Side-chain replacements in a minibinder against a Bacteroidales response regulator

The target, a response regulator from Bacteroidales or possibly one domain of it: MSSSGYILIVDDSVTNQVLLESILEEEGYKTITVSNIKEAWLRIEKERPRLILLDLLMPNTTGVEFLQEFMASSFAKHIPVFVVSAANTSYYKEKCKALGVNEFFPKPVDIKYLISRVKQVLSNQ

The 93-residue starting binder: QDEIYKEVVEEFKKKLAKEFGGGSSMTYEIYDKNTVKITLKNAFFKIEVTKTFKYKSDDDDDDDEEKLRKEFKEFLEALIIFFKYKIEKKINQ

The predicted pose of the binder on its target:
């Protein structure tokens, strides 16, 4: 670990969980992966992550609701959010931008670009 | 369930050979019906990736072979993508 803290991955896809965990850990970041919004809140409240990678399309379609609640909370001042989602429409992109999301990454993820943005955002902490 | 793991691994060994030629290998170790360790190696670049697949079944439909097969295939697809990332990183050094 080159820095303290962890990146929270909120995604229920086995493919995306394994890929994001593996790539980020290869680059030296600690990760915690959760597959639903309830577990995401438990982790955030227990120990604030350095960054959240969030999928909008999960069972029961609560990713946008989580984002709205999170961005309204006091946590949002300190924790950047990257959206990583197959919901790659102008509606979702504009909604995320209006809510203050730091970056939107359509699936399939551009791995090199994602890593460069993670590094840049976390270096400003 | 052992047979599902063997069948899927054999399928993905063929995919690996098509993409990387004969220089890469995939091996596995079954710990129990829901836990399998997968190792990918490339001897030329001296790259080794090891990840453990853990299957979680629901109370009402555990041992669903279709769900297990789908999730294991997705796991191997992701693992191959990560393996490629490590190789490309090594080449670009």
């Amino acid at each position: 670990m080159s820095s303290s803290g962890y990146i929270l991955i909120v995604d229920d896809s086995v493919t995306n969980q394994v890929l994001l965990e593996s790539i980020l850990e290869e680059e030296g970041y600690k990760t915690i992966t959760v597959s639903n919004i309830k577990e995401a809140w438990l982790r955030i409240e227990k120990e604030r992550p350095r960054l959240i990678l969030l999928d909008l399309l999960m069972p029961n379609t609560t990713g946008v609701e989580f984002l709205q609640e999170f961005m309204a909370s006091s946590f949002a001042k300190h924790i950047p959010v990257f959206v990583v989602s197959a919901a790659n429409t102008s509606y979702y992109k504009e909604k995320c931008k209006a809510l203050g999301v730091n970056e939107f990454f359509p699936k399939p993820v551009d791995i090199k670009y994602l890593i460069s943005r993670v590094k840049q955002v976390l270096s400003n902490q | 369930q052992d047979e599902i793991y063997k069948e899927v691994v054999e399928e993905f060994k063929k995919k690996l050979a098509k993409e990387f030629g004969g220089g890469s290998s995939m091996t596995y170790e079954i710990y129990d019906k829901n836990t399998v360790k997968i190792t990918l190696k490339n001897a030329f670049f001296k790259i080794e990736v090891t990840k453990t697949f853990k299957y979680k079944s629901d109370d009402d439909d555990d041992d669903d072979e279709e769900k297990l097969r789908k999730e294991f295939k997705e796991f191997l697809e992701a693992l191959i993508i990560f393996f490629k990332y490590k190789i490309e990183k090594k080449i670009n050094q």

The site is a helical surface of the target, with hydrophobic V14, V18, L19, I23, I111 and I115, polar T15 and S22, and acidic E26 and E27. The binder lays its second helix along it, from E71 beside target V14 to K86 and K89 against the target's glutamates, and K51 reaches in from its third strand. All structures here, and every gain, loss or tie, are computational estimates and not measurements. Each step makes one replacement in the reference, meaning the best design so far, and is compared with it.

As a result of F82S, predicted affinity drops sharply. F82, on the binder's second helix, packs against target S22, I23 and E26, whereas with serine there is no reliable placement of the binder at all. A small hydroxyl side chain cannot cover the same surface, which suggests that the ring is an anchor. F82 stays.

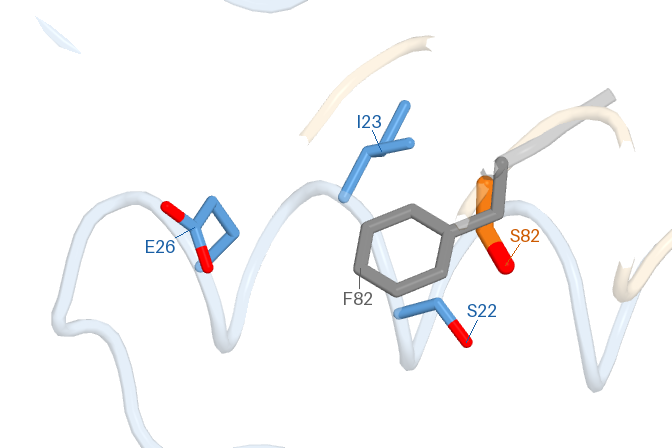
F82S with target S22, I23 and E26, showing the old side chain in gray, the new one in orange and target residues in blue. In every panel, a dashed line is a polar contact in that particular model; some don't hold up in repeat predictions, and the text doesn't count them.

For the binder carrying E74Q, predicted association with the target is favored over the reference. E74, earlier in the same helix, makes a backbone hydrogen bond to target T15. Glutamine keeps that bond and also packs against V14 and T15. A neutral amide is probably easier than a carboxylate to settle against this uncharged patch. The Q74 design becomes the reference.

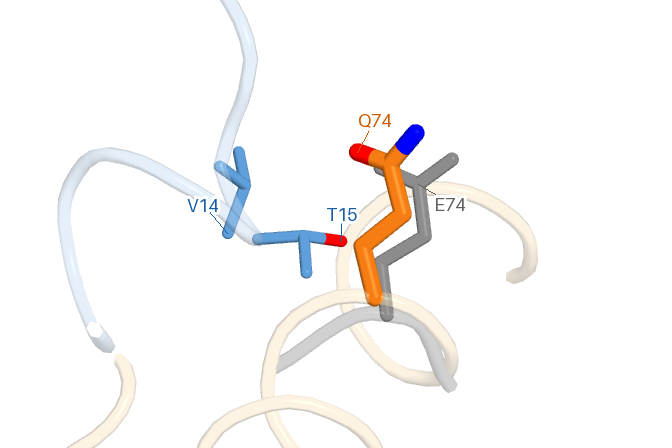
E74Q with target V14 and T15.

From what the model says, K51H likely weakens binding a great deal. The lysine on the third strand hydrogen bonds to target S22, while the shorter histidine only grazes V18 and S22. Binder E71, Q74 and A78 also lose their packing on target V14, T15 and L19, respectively. Lysine's reach and flexible polar tip may be what suit this position, and it is retained.

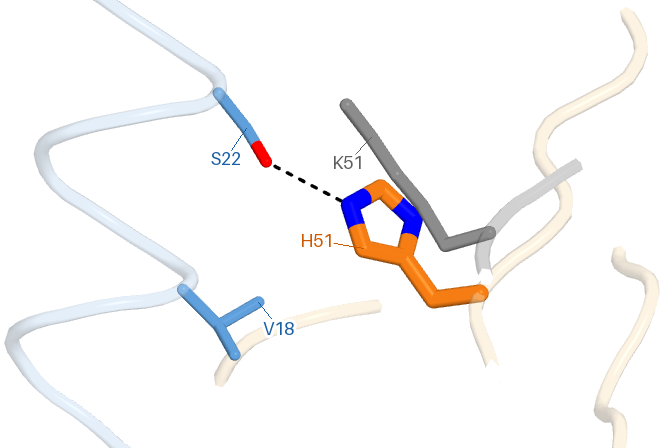
K51H with target V18 and S22.

Assuming the binder acquires Q74M, the complex is expected to be less stable. Methionine preserves the backbone hydrogen bond and packing at target T15 but gives up V14, and binder A78 loses touch with target L19. So removing the charge does not seem to be the whole story at 74: glutamine's shape or polarity probably matters too. The reference keeps Q74.

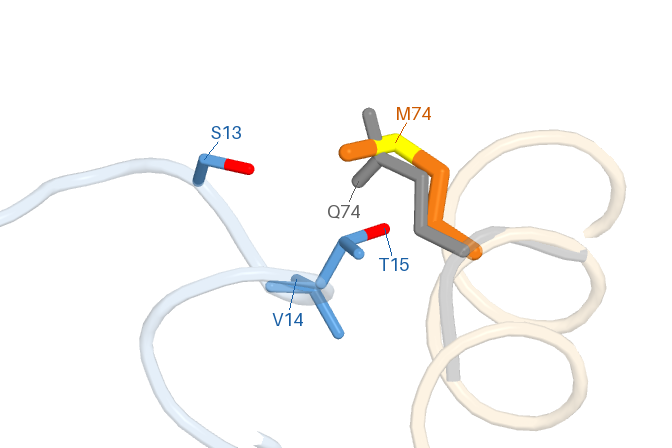
Q74M with target S13, V14 and T15.

With A78I, computed affinity decreases. In the reference, A78 in the binder's second helix nestles against target T15, V18 and L19, and isoleucine touches the same residues. However, binder E71 and Q74 come off target V14, and Q74 loses its hydrogen bond to T15. New contacts farther along, including a salt bridge from binder E88 to target K112, do not compensate. The extra bulk may lever up one end of the helix, and alanine stays.

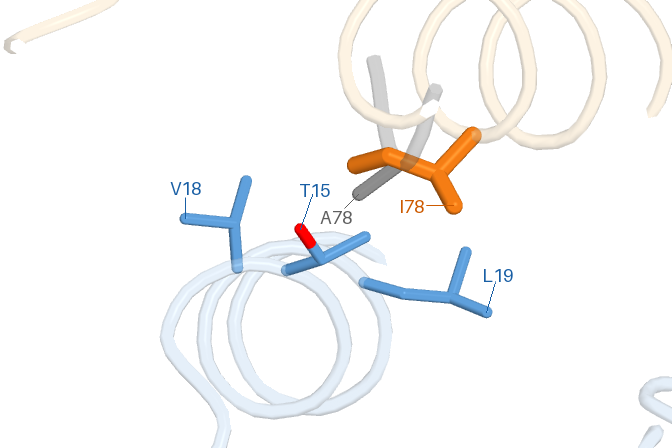
A78I with target T15, V18 and L19.

For the binder carrying A78L, modelled association is strongly disfavored relative to the reference. Leucine packs on target T15 and L19 but lacks alanine's contact with V18, and binder E71 and Q74 suffer the same losses as with isoleucine. The surroundings are largely hydrophobic, so I read this as a shortage of room. Leucine is not kept.

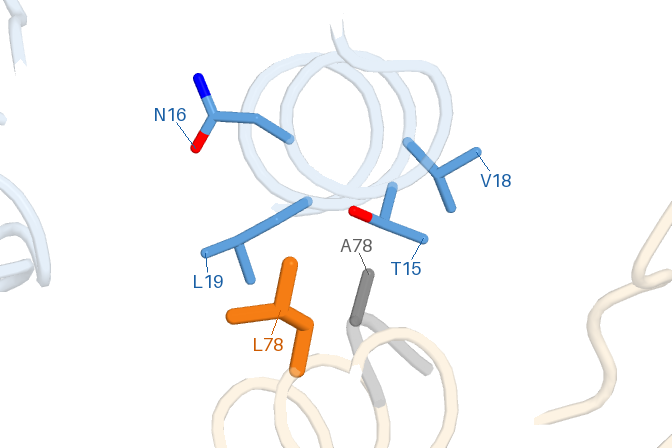
A78L with target T15, N16, V18 and L19.

According to the model, F82Y likely diminishes binding by a wide margin. Tyrosine retains the ring's packing on target S22, I23 and E26 and even adds a hydrogen bond to E26, while binder Q74 loses target V14. These contacts do not explain so large a drop, though partly burying a hydroxyl could be costly. The reference keeps F82.

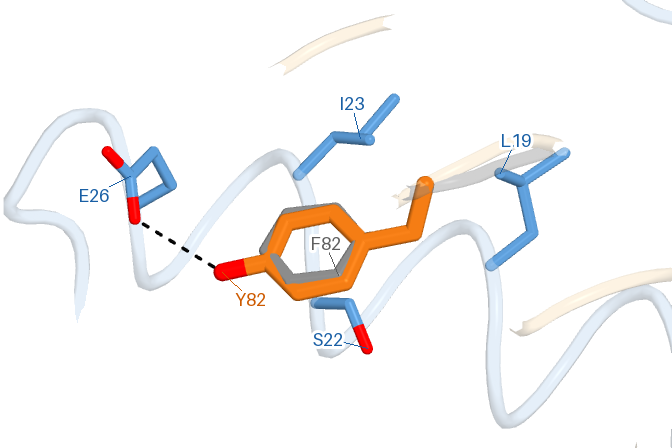
F82Y with target L19, S22, I23 and E26.

If the binder acquires Y85W, the predicted complex is more stable. Y85, late in the second helix, packs on target I23 and I111 and hydrogen bonds to E27. Tryptophan trades that bond for broader packing, covering I23, E26, E27, I111 and I115. Binder K89 loses its salt bridge to target E26, but the larger ring's coverage of the isoleucines appears to outweigh the polar losses. The design with Q74 and W85 is now the reference.

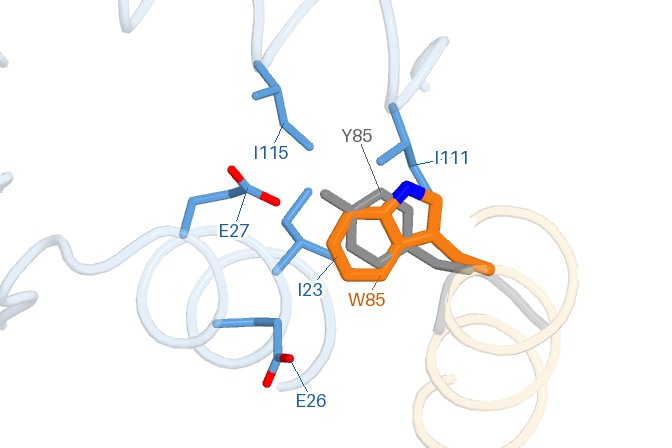
Y85W with target I23, E26, E27, I111 and I115.

As a result of A78F, predicted affinity falls steeply. Where alanine meets target T15, V18 and L19, phenylalanine meets T15, N16 and L19. Binder K51 picks up a hydrogen bond to target S22 and binder I81 reaches target I111, but E71 and Q74 lose their packing in the target's V14 and T15 patch. This again looks like crowding, and A78 remains.

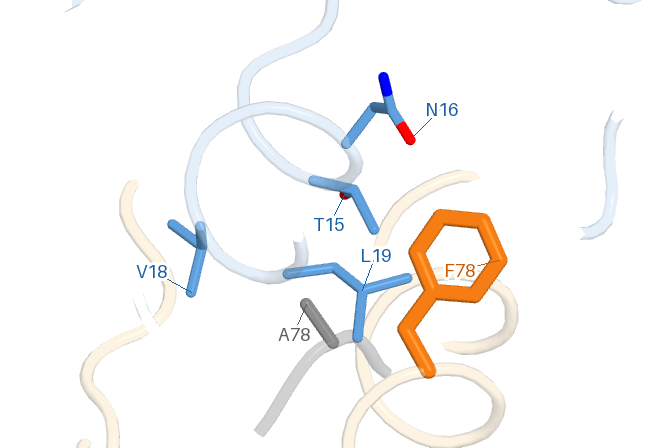
A78F with target T15, N16, V18 and L19.

For the binder carrying T39I, computed association is on par with the reference. Position 39 is on the binder's second strand, and neither threonine nor isoleucine has a lasting contact with the target. Swapping one beta-branched residue for another away from the site plausibly changes little. It is not carried forward.

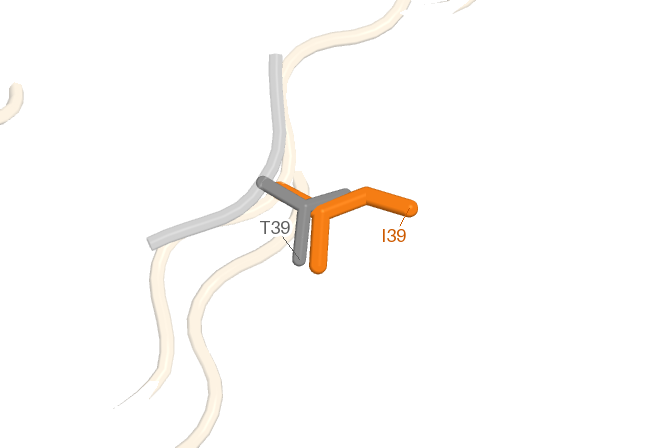
T39I, with no target residue near enough to be drawn.

From what the model says, I81K likely reduces binding severely. I81, on the second helix, packs against target L19, and the lysine variant yields no trustworthy arrangement of the complex. A charge facing a leucine would probably be poorly tolerated, on top of the loss of isoleucine's packing. I81 stays.

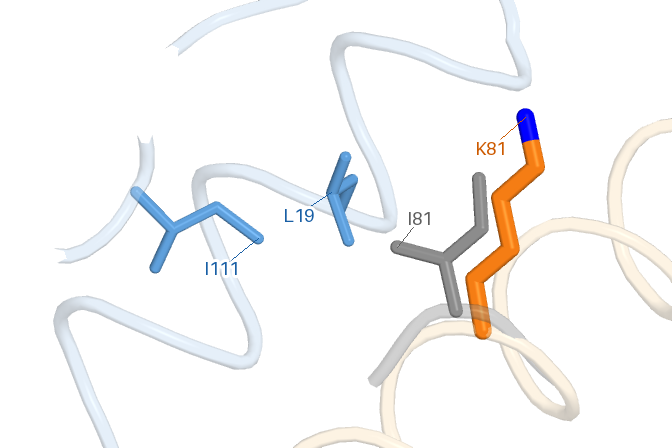
I81K with target L19 and I111.

Assuming the binder acquires I81A, the modelled complex is much less stable. Alanine hardly reaches target L19, which isoleucine packs against, and binder Q74 slips off target V14. No charge is introduced here, so the position seems to need hydrophobic bulk in its own right. The reference is unchanged.

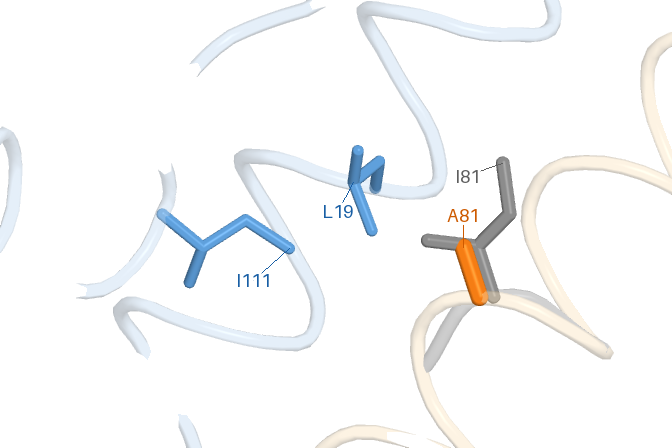
I81A with target L19 and I111.

With A78Q, computed affinity decreases greatly. Glutamine keeps alanine's contacts with target V18 and L19 and hydrogen bonds to the L19 backbone, but it loses T15. Binder K51 gains packing on target V18, while Q74 loses V14. That last loss accompanies isoleucine, leucine and phenylalanine at 78 as well, which points to size as the shared problem. Alanine is retained.

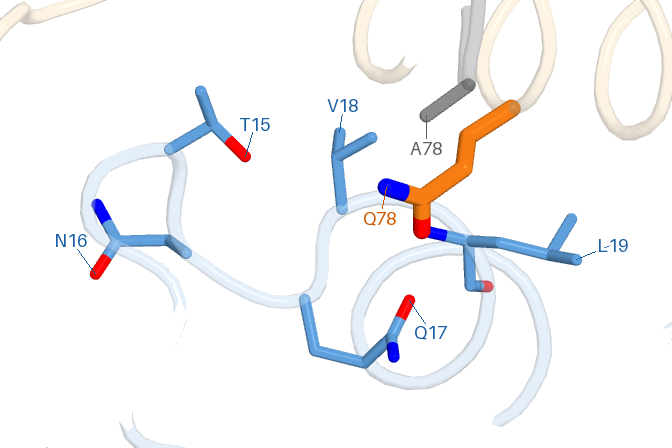
A78Q with target T15, N16, Q17, V18 and L19.

For the binder carrying K86R, predicted association is about level with the reference. On the second helix, lysine and arginine both pack against target E26 and form a salt bridge with it. Either long, positive side chain appears to do the job, and K86 stays.

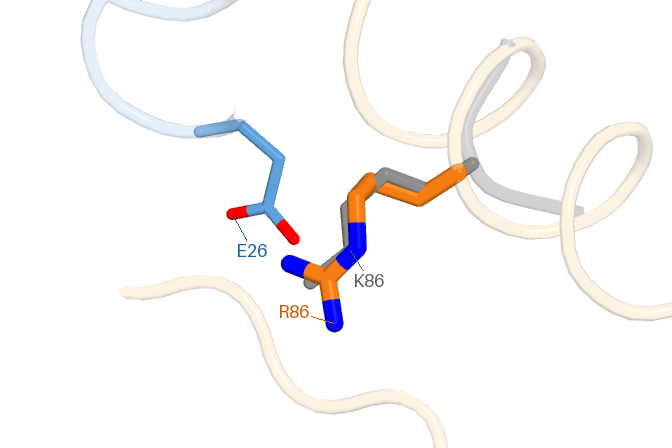
K86R with target E26.

According to the model, W85N likely diminishes binding drastically. Tryptophan spans target I23, E26, E27, I111 and I115, and with asparagine the binder no longer settles into a dependable position. A short polar side chain presumably leaves the isoleucines uncovered, which fits the advantage of tryptophan over tyrosine. W85 is kept.

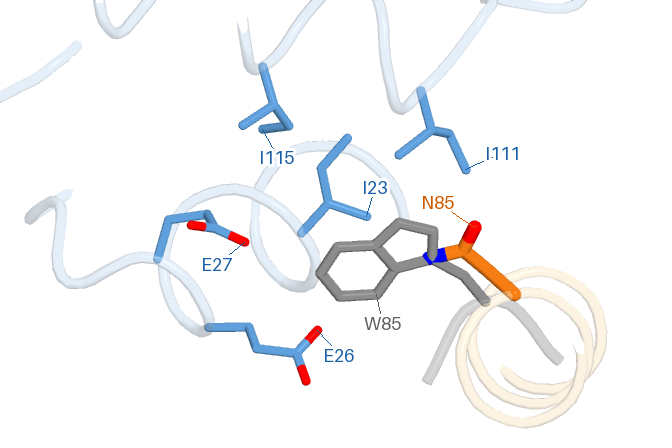
W85N with target I23, E26, E27, I111 and I115.

If the binder acquires K56D, the complex is expected to be about as stable as before. This residue sits in a binder loop and makes no persistent target contact in either form, which is probably why even reversing its charge matters so little. The reference keeps K56.

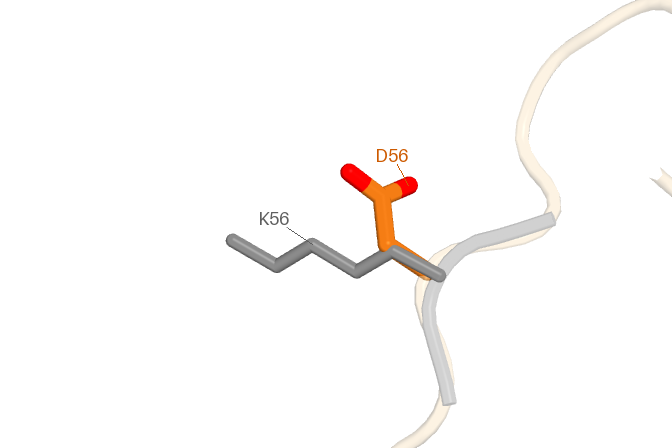
K56D, with no target residue near enough to be drawn.

As a result of K51L, predicted affinity drops sharply. In the current reference the lysine only brushes target S22. Leucine packs on T15 and V18 instead, and the binder shifts: its V49 meets target V18 and its F53 and F75 meet T15, while E71 and Q74 lose their packing in the V14 and T15 patch. Histidine also disturbed that patch, so lysine may matter more for how the helix sits than for its own faint contact. K51 stays.

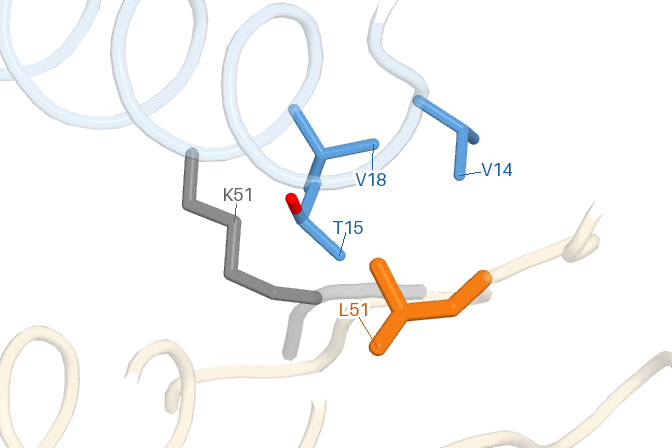
K51L with target V14, T15 and V18, the old binder overlaid on the new pose.

The best design overall carries E74Q and Y85W, is predicted to bind better than the start, and has a confidently modelled interface. Its sequence is: QDEIYKEVVEEFKKKLAKEFGGGSSMTYEIYDKNTVKITLKNAFFKIEVTKTFKYKSDDDDDDDEEKLRKEFKQFLEALIIFFKWKIEKKINQ

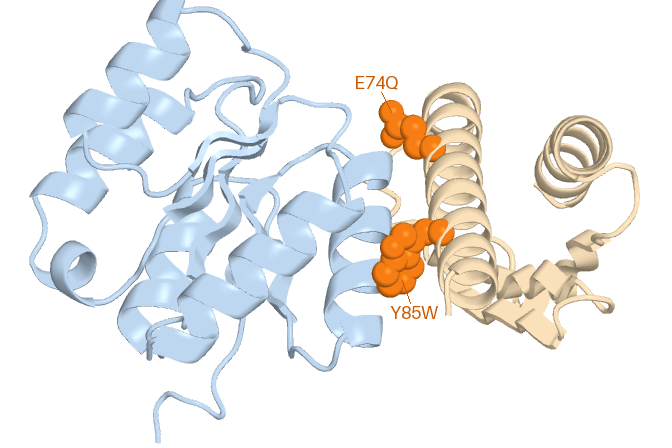
The whole final complex, with the target in pale blue, the binder in pale orange and side chains that differ from the start as orange spheres.

For this target, the predictions favor a closely seated helix with a hydrophobic middle. On the binder, that means a small alanine at 78 against target T15, V18 and L19, a bulky aliphatic residue such as isoleucine at 81 against L19, phenylalanine at 82 over S22, I23 and E26, and a large aromatic at 85, preferably tryptophan, reaching I23, I111 and I115. At one end they favor glutamine at 74 against target V14 and T15, alongside the untested binder E71 and F75 on target V14 and V18. At the other, lysine or arginine at 86 pairs with target E26, and binder K89, also untested, pairs with target E27. Lysine is preferred at binder position 51, while 39 and 56 tolerate the replacements tried.

The predictions argue against enlarging binder position 78, shrinking or charging 81, putting small polar residues at 82 or 85, adding a hydroxyl to the ring at 82, and using histidine or leucine at 51. They also warn against trusting a new hydrogen bond or contact by itself, since several variants gain one, lose their hold on target V14 and fare worse.